# Substitutions in a minibinder designed against a DsbD N-terminal domain-containing protein

Target, a thiol:disulfide interchange protein DsbD N-terminal domain-containing protein from Muribaculaceae: MIMRKYLYALVMCVCGILPCLGQDDAPIRWQVSVKMTSATQGVAVFKARIAPGWHLYGFNLPAGGPKSTEIDMSQSIGIRFTATLKPDRTPVKVHDSMFDLDLSWWDSDIAFRRPFVVTDAAKAVLKGKISYMGCNDETCSPPKTQSFDKKIGK

Starting binder, 64 residues: DEELLARMEKYYPAMKNVYDYLKSKGKSEESFANVFDAQALAFGFTEEEAEKFYEWFLEEVAKQ

Computed backbone of the complex, before any changes:
């Protein structure tokens, strides 16, 4: 895997093409932000940009297939979440013939929101990690984890 | 080793399904290798283990 993966990436990079590093070309990209709605109330916002033709796998998928999205906010301090995390849109439910499983996903940009109240303004931080996976009809991005650490109130 | 073989055997049916599906759709061996690598990592294999699993899988599927 490492050598095969490097061989594919090496070929693209040998061409001298700037996108060979792939950072701007990632099929699934996250932006984490906080929106304060009052002095002590806010919303954690997780936006996924999904490249055309790609899908982001949903929450709580069956075992034996792709990695579920998991947004872990448990490292947050100085805030208290007042509801569960909610997607702005219900995921598409699909029987995926490649994995022979009933899966769900988003196939275009999606945001997830979770309201909170500030309990300690001096310490307030939205912190954790996003675990996720996506595929298109030919290839998959491997499961990835992205950390976030957002100071609240600035 | 014994633990790796047991895990590879456990996930062989899932990978066989991916193999058969992509082959039925006329997808390249490179497409299969890519999906295989990603899915092996999703199953908890390390990158080194996934490489061993891929080589073992190709030998096992050829015995069909």
């Amino acid at each position: 895997m490492i050598m095969r993966k490097y061989l594919y990436a090496l070929v693209m990079c040998v061409c001298g093409i700037l996108p060979c590093l792939g950072q701007d070309d990632a099929p699934i990209r996250w932006q984490v932000s906080v929106k304060m709605t009052s002095a002590t109330q806010g919303v954690a916002v997780f936006k996924a940009r999904i490249a055309p033709g790609w899908h982001l796998y949903g929450f709580n998928l069956p075992a034996g297939g792709p990695k579920s999205t998991e947004i872990d906010m448990s490292q947050s301090i100085g805030i208290r979440f007042t509801a569960t995390l909610k997607p702005d849109r219900t995921p598409v439910k699909v029987h995926d013939s490649m994995f022979d499983l009933d899966l769900s996903w988003w196939d275009s940009d999606i945001a997830f929101r979770r309201p909170f109240v500030v309990t300690d303004a001096a310490k307030a931080v939205l912190k954790g990690k996003i675990s996720y996976m996506g595929c298109n009809d030919e290839t998959c991005s491997p499961p990835k984890t992205q950390s976030f650490d957002k100071k609240i109130g600035k | 080793d014994e633990e790796l073989l047991a895990r590879m055997e456990k996930y062989y049916p899932a990978m066989k399904n991916v193999y058969d599906y992509l082959k039925s759709k006329g997808k390249s061996e490179e497409s299969f290798a890519n999906v295989f690598d990603a899915q092996a990592l999703a199953f908890g294999f390390t990158e080194e283990e996934a490489e061993k699993f891929y080589e073992w899988f190709l030998e096992e599927v050829a015995k069909q």

All structures and binding outcomes described here were computed, and none was measured.

The site consisted mostly of target loops. Binder helix 1 lay against target S97, M98 and F99, while helix 2 reached target G64, G65 and the stretch from E138 to P143. Helices 2 and 3 also met the target's N-terminal segment. Each variant was built on the baseline, the best design at that point. Residues belong to the binder unless labelled as the target's.

## 1. S31H

For the binder carrying S31H, predicted association was strongly disfavored relative to the starting baseline. Serine had hydrogen-bonded to the backbone of target E138, whereas histidine only packed against that residue. N34 also lost its hydrogen bonds to target T139 and C140, suggesting that the ring disturbed a close fit along this loop.

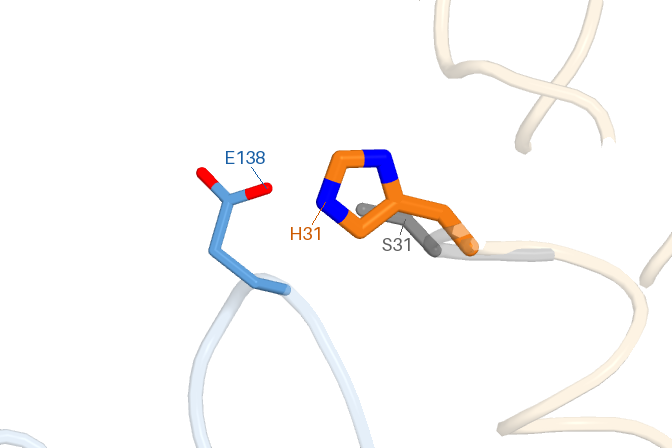
S31H beside target E138, with the old side chain in gray, the new one in orange and the target in blue. The close-ups each come from a single predicted structure, whose polar contacts are dashed; a bond that most other predictions lack is treated as absent in the text.

## 2. Q39W

The Q39W variant was expected to bind far more weakly than the baseline. Glutamine had hydrogen-bonded to the backbone of target G65 and packed against target G65 and F99. The variant could not be placed reliably, so crowding by the bulky indole is only an inference.

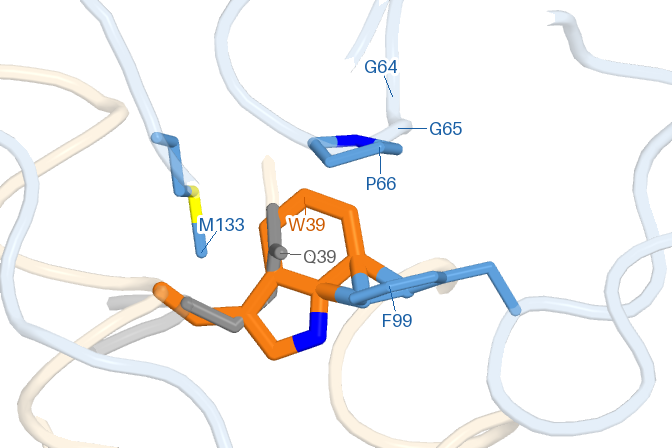
Q39W among target G64, G65, P66, F99 and M133.

## 3. F43L

The F43L variant was predicted to bind more strongly than the baseline and was carried forward. Leucine kept the contact with target G64. Q39 gained a hydrogen bond to that glycine's backbone, A42 reached target P66 and A33 met target R4, although N34 packing against target T139 and the E47 salt bridge to target K5 were lost. The smaller side chain may have let helix 2 settle against the glycine loop.

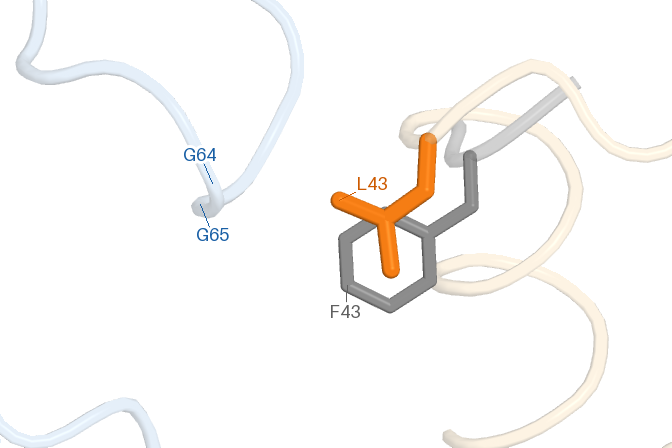
F43L beside target G64 and G65.

## 4. E9K

With E9K, modelled engagement of the target was preserved, and the baseline stayed unchanged. Neither side chain at this helix 1 position made a persistent target contact. Elsewhere, S31 gained a hydrogen bond to target E138, and A33 lost contact with target R4.

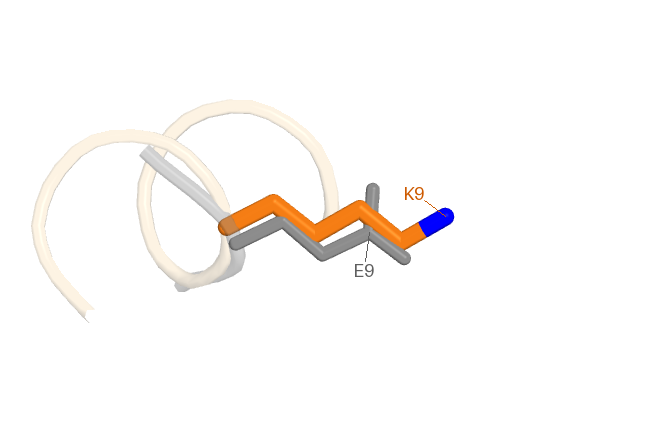
E9K, with no target residue near enough to draw.

## 5. L22F

For the binder carrying L22F, computed association was strongly disfavored relative to the baseline. Both side chains packed against target M98 from helix 1. However, N17 lost its hydrogen bonds to the backbone of target S97 and M98, and Q39 stopped packing against target G65, while D37 gained contact with target Y8. The rigid ring may have shifted the binder on the site.

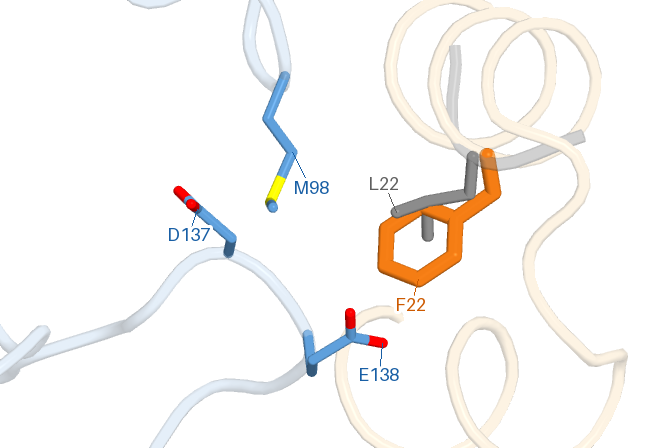
L22F near target M98, D137 and E138.

## 6. Q39L

Binding of the Q39L variant was expected to exceed the baseline's, and it became the new baseline, retaining F43L. Leucine gave up the hydrogen bonds to the backbone of target G64 and G65 but still packed against target G65 and F99. V35 also reached target F99, while contacts from A33, A42 and E51 to target R4, M133 and M1, respectively, disappeared. Burying an amide costs it its bonds to water, so a compact nonpolar group plausibly suited this spot better.

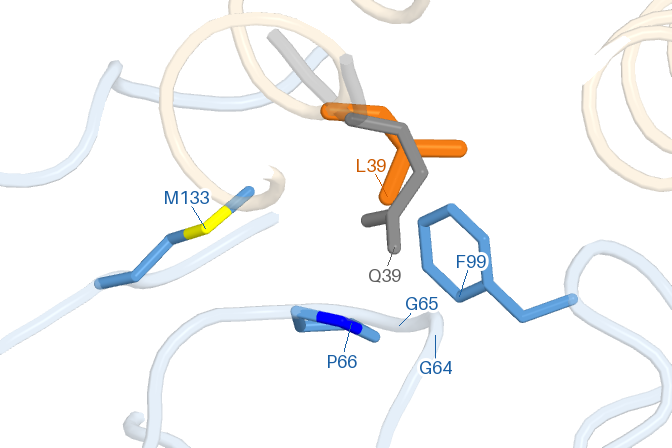
Q39L among target G64, G65, P66, F99 and M133.

## 7. N34G

The N34G variant was predicted to bind on par with the baseline and was not retained. In this background, the helix 2 asparagine only grazed target Y8, T139 and C140, and glycine still brushed the latter two. There was apparently little to lose.

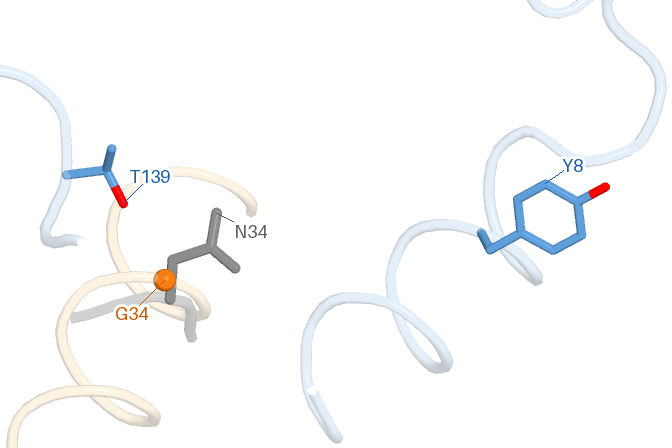
N34G near target Y8 and T139.

## 8. E9K

When E9K was tried on the newer baseline, predicted engagement was again preserved, and the substitution was set aside. Neither residue held a target contact, consistent with a charge reversal away from the interface.

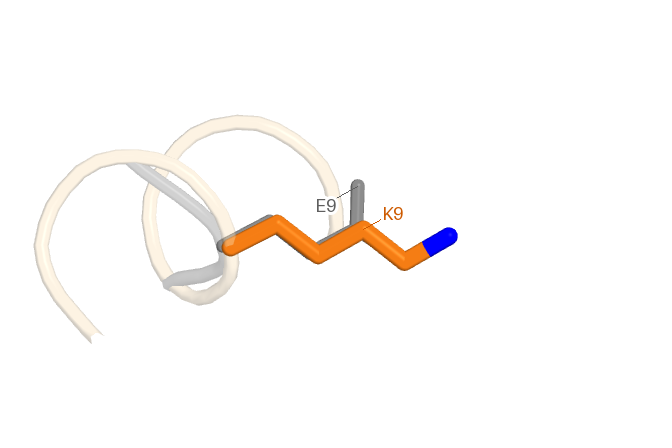
E9K, with no target residue within drawing distance.

## 9. E29P

For the binder carrying E29P, modelled association matched the baseline, which was kept. Neither residue touched the target consistently, although K27 gained a salt bridge to target D137. Proline is often tolerated at the beginning of a helix, which may apply here in helix 2.

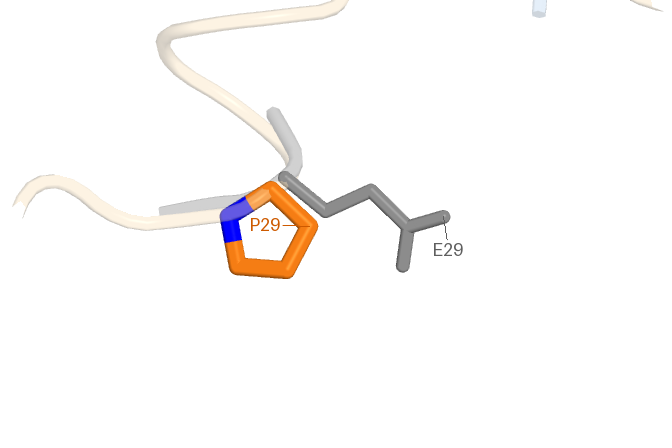
E29P, with no target residue close enough to show.

## 10. D37L

The D37L variant was expected to bind about as well as the baseline and was not adopted. A salt bridge from helix 2 to target R4 gave way to glancing contacts with target L7 and L10, and E30 met target Y6. The salt bridge therefore seemed replaceable.

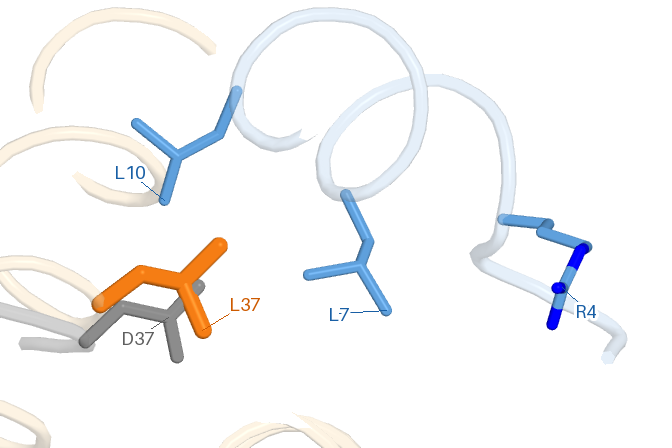
D37L near target R4, L7 and L10.

## 11. L22K

The L22K variant showed predicted binding level with the baseline and was not carried forward. Packing against target M98 was exchanged for a hydrogen bond to the backbone of target E138, and A42 regained target M133. N17 lost both hydrogen bonds, as with L22F, so that loss alone could not explain the phenylalanine result. Flexible lysine may have compensated in a way the ring could not.

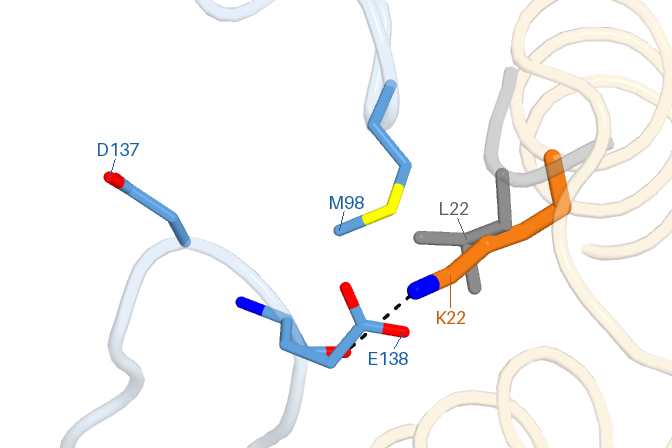
L22K near target M98, D137 and E138.

## 12. E30R

When the binder took on E30R, computed engagement was maintained, leaving the baseline in place. The helix 2 glutamate had rested against target Y8, whereas arginine found no lasting partner. That contact probably contributed little.

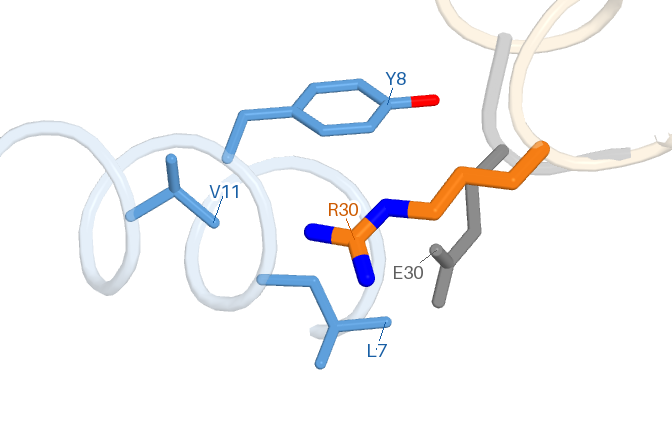
E30R near target L7, Y8 and V11.

## 13. L43Y

For the binder carrying L43Y, predicted association was much less favorable than the baseline's. Leucine had packed against target G64; tyrosine instead packed against target G65 and hydrogen-bonded to both glycine backbones. L39 and A42 gained contact with target M133, and A42 with target P143, but N17 lost its hydrogen bonds and L22 left target M98. Accommodating the ring may have pulled helix 1 from its loop, consistent with the earlier preference for leucine over phenylalanine.

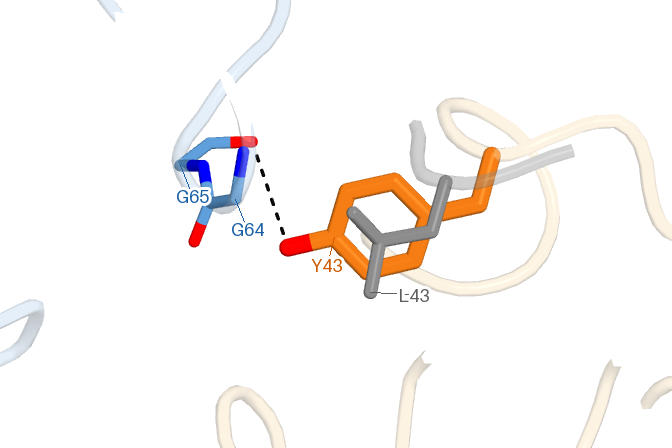
L43Y beside target G64 and G65.

## 14. N17S

For the N17S variant, binding was expected to be far weaker than the baseline's. Asparagine had linked helix 1 to the backbone of target S97 and M98 through hydrogen bonds. Serine may be too short to do so, but the variant gave no dependable pose in which to check this.

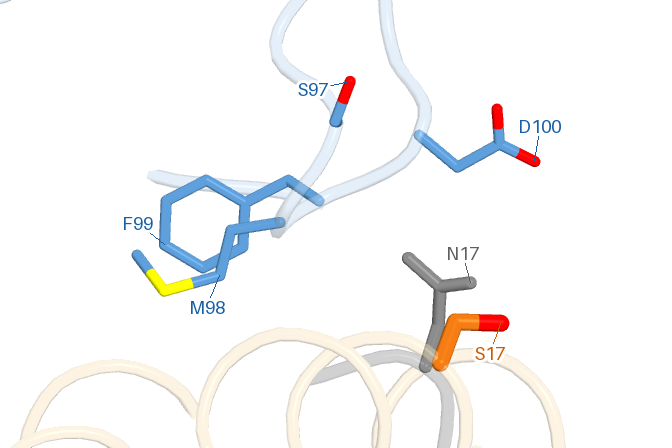
N17S superimposed on the baseline pose, with target S97, M98, F99 and D100.

## 15. E30I

The E30I variant was predicted to bind comparably to the baseline and was not kept. Like arginine, isoleucine lost the contact with target Y8 and formed no stable replacement, again suggesting a permissive position.

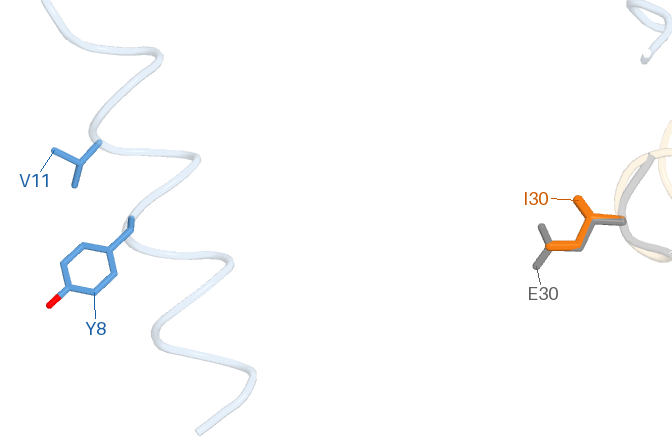
E30I near target Y8 and V11.

## 16. E47D

With E47D, modelled engagement was essentially unaltered, and the baseline stood. This helix 3 glutamate had already lost its salt bridge to target K5, and the shorter aspartate likewise made no sustained contact.

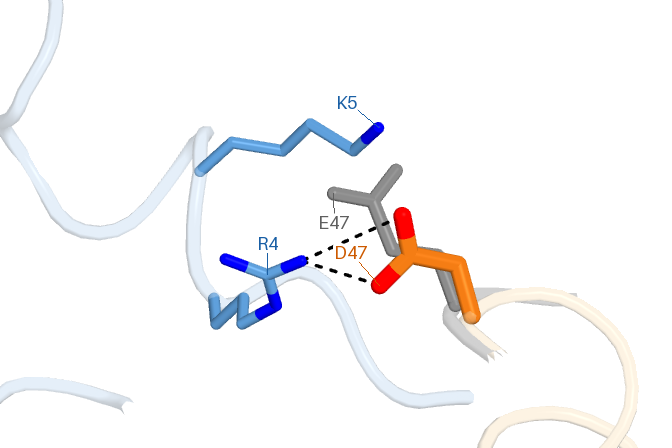
E47D near target R4 and K5.

## 17. N17F

For the binder carrying N17F, computed association was heavily disfavored relative to the baseline. A phenyl ring cannot reproduce asparagine's hydrogen bonds to the backbone of target S97 and M98. The pose was uncertain, but together with N17S, the result suggested a need for a polar group of suitable reach.

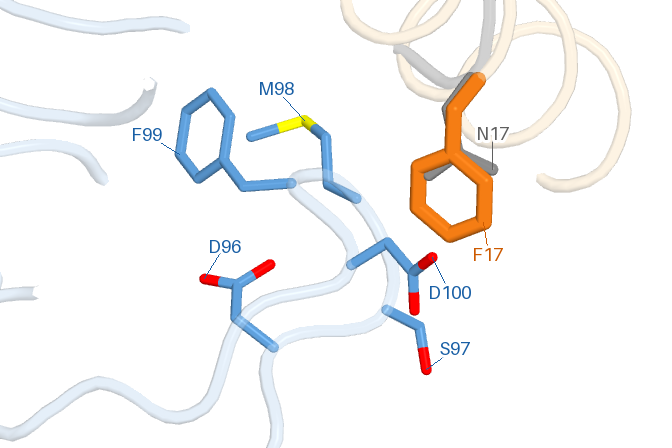
N17F superimposed on the baseline pose, with target D96 through D100.

## 18. F36S

The F36S variant was expected to bind on par with the baseline and was not retained. Neither side chain at this helix 2 position engaged the target steadily. K27 gained a salt bridge to target D137, and N34 gained packing against target T139 and a hydrogen bond to the backbone of target C140, without evident benefit.

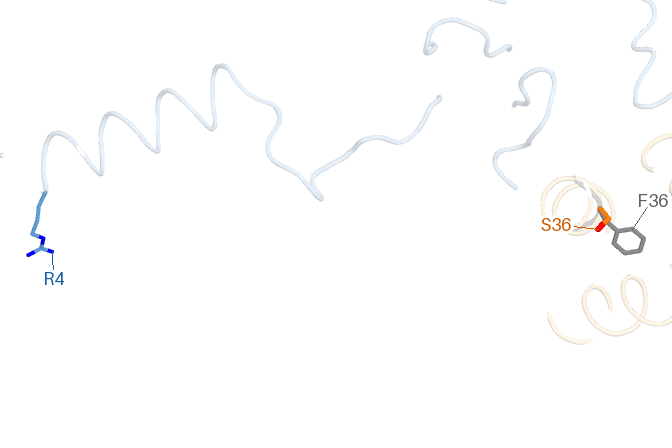
F36S near target R4.

## Final design and preferences of the site

The best design carried F43L and Q39L and was predicted to bind far more strongly than the starting binder.

Final sequence: DEELLARMEKYYPAMKNVYDYLKSKGKSEESFANVFDALALALGFTEEEAEKFYEWFLEEVAKQ

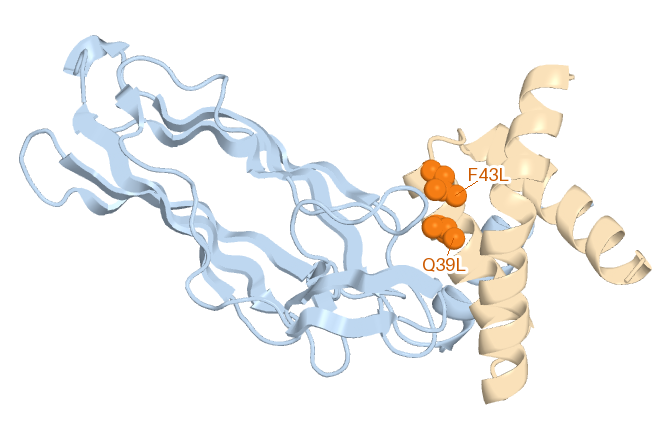
The final complex, with the target in pale blue, the binder in pale orange and the Q39L and F43L side chains as orange spheres.

The predictions favored a largely nonpolar center, with V18, Y21, L22 and V35 around target M98, and A38 and L41 against target P142 and P143, respectively. Of these, only position 22 was varied, and it tolerated lysine. Leucine was the best residue tried at position 39, against target G65 and F99, and at position 43, against target G64. The predictions also favored keeping two short polar side chains that bonded to target backbone: N17 at target S97 and M98, and S31 at target E138.

The substitutions tried at positions 9, 29, 30, 34, 36, 37 and 47 made little difference, and extra hydrogen bonds or salt bridges did not reliably help. The predictions argued against shortening N17 to serine and against placing aromatic rings at positions 17, 22, 31, 39 and 43, where the binder met the target's loops.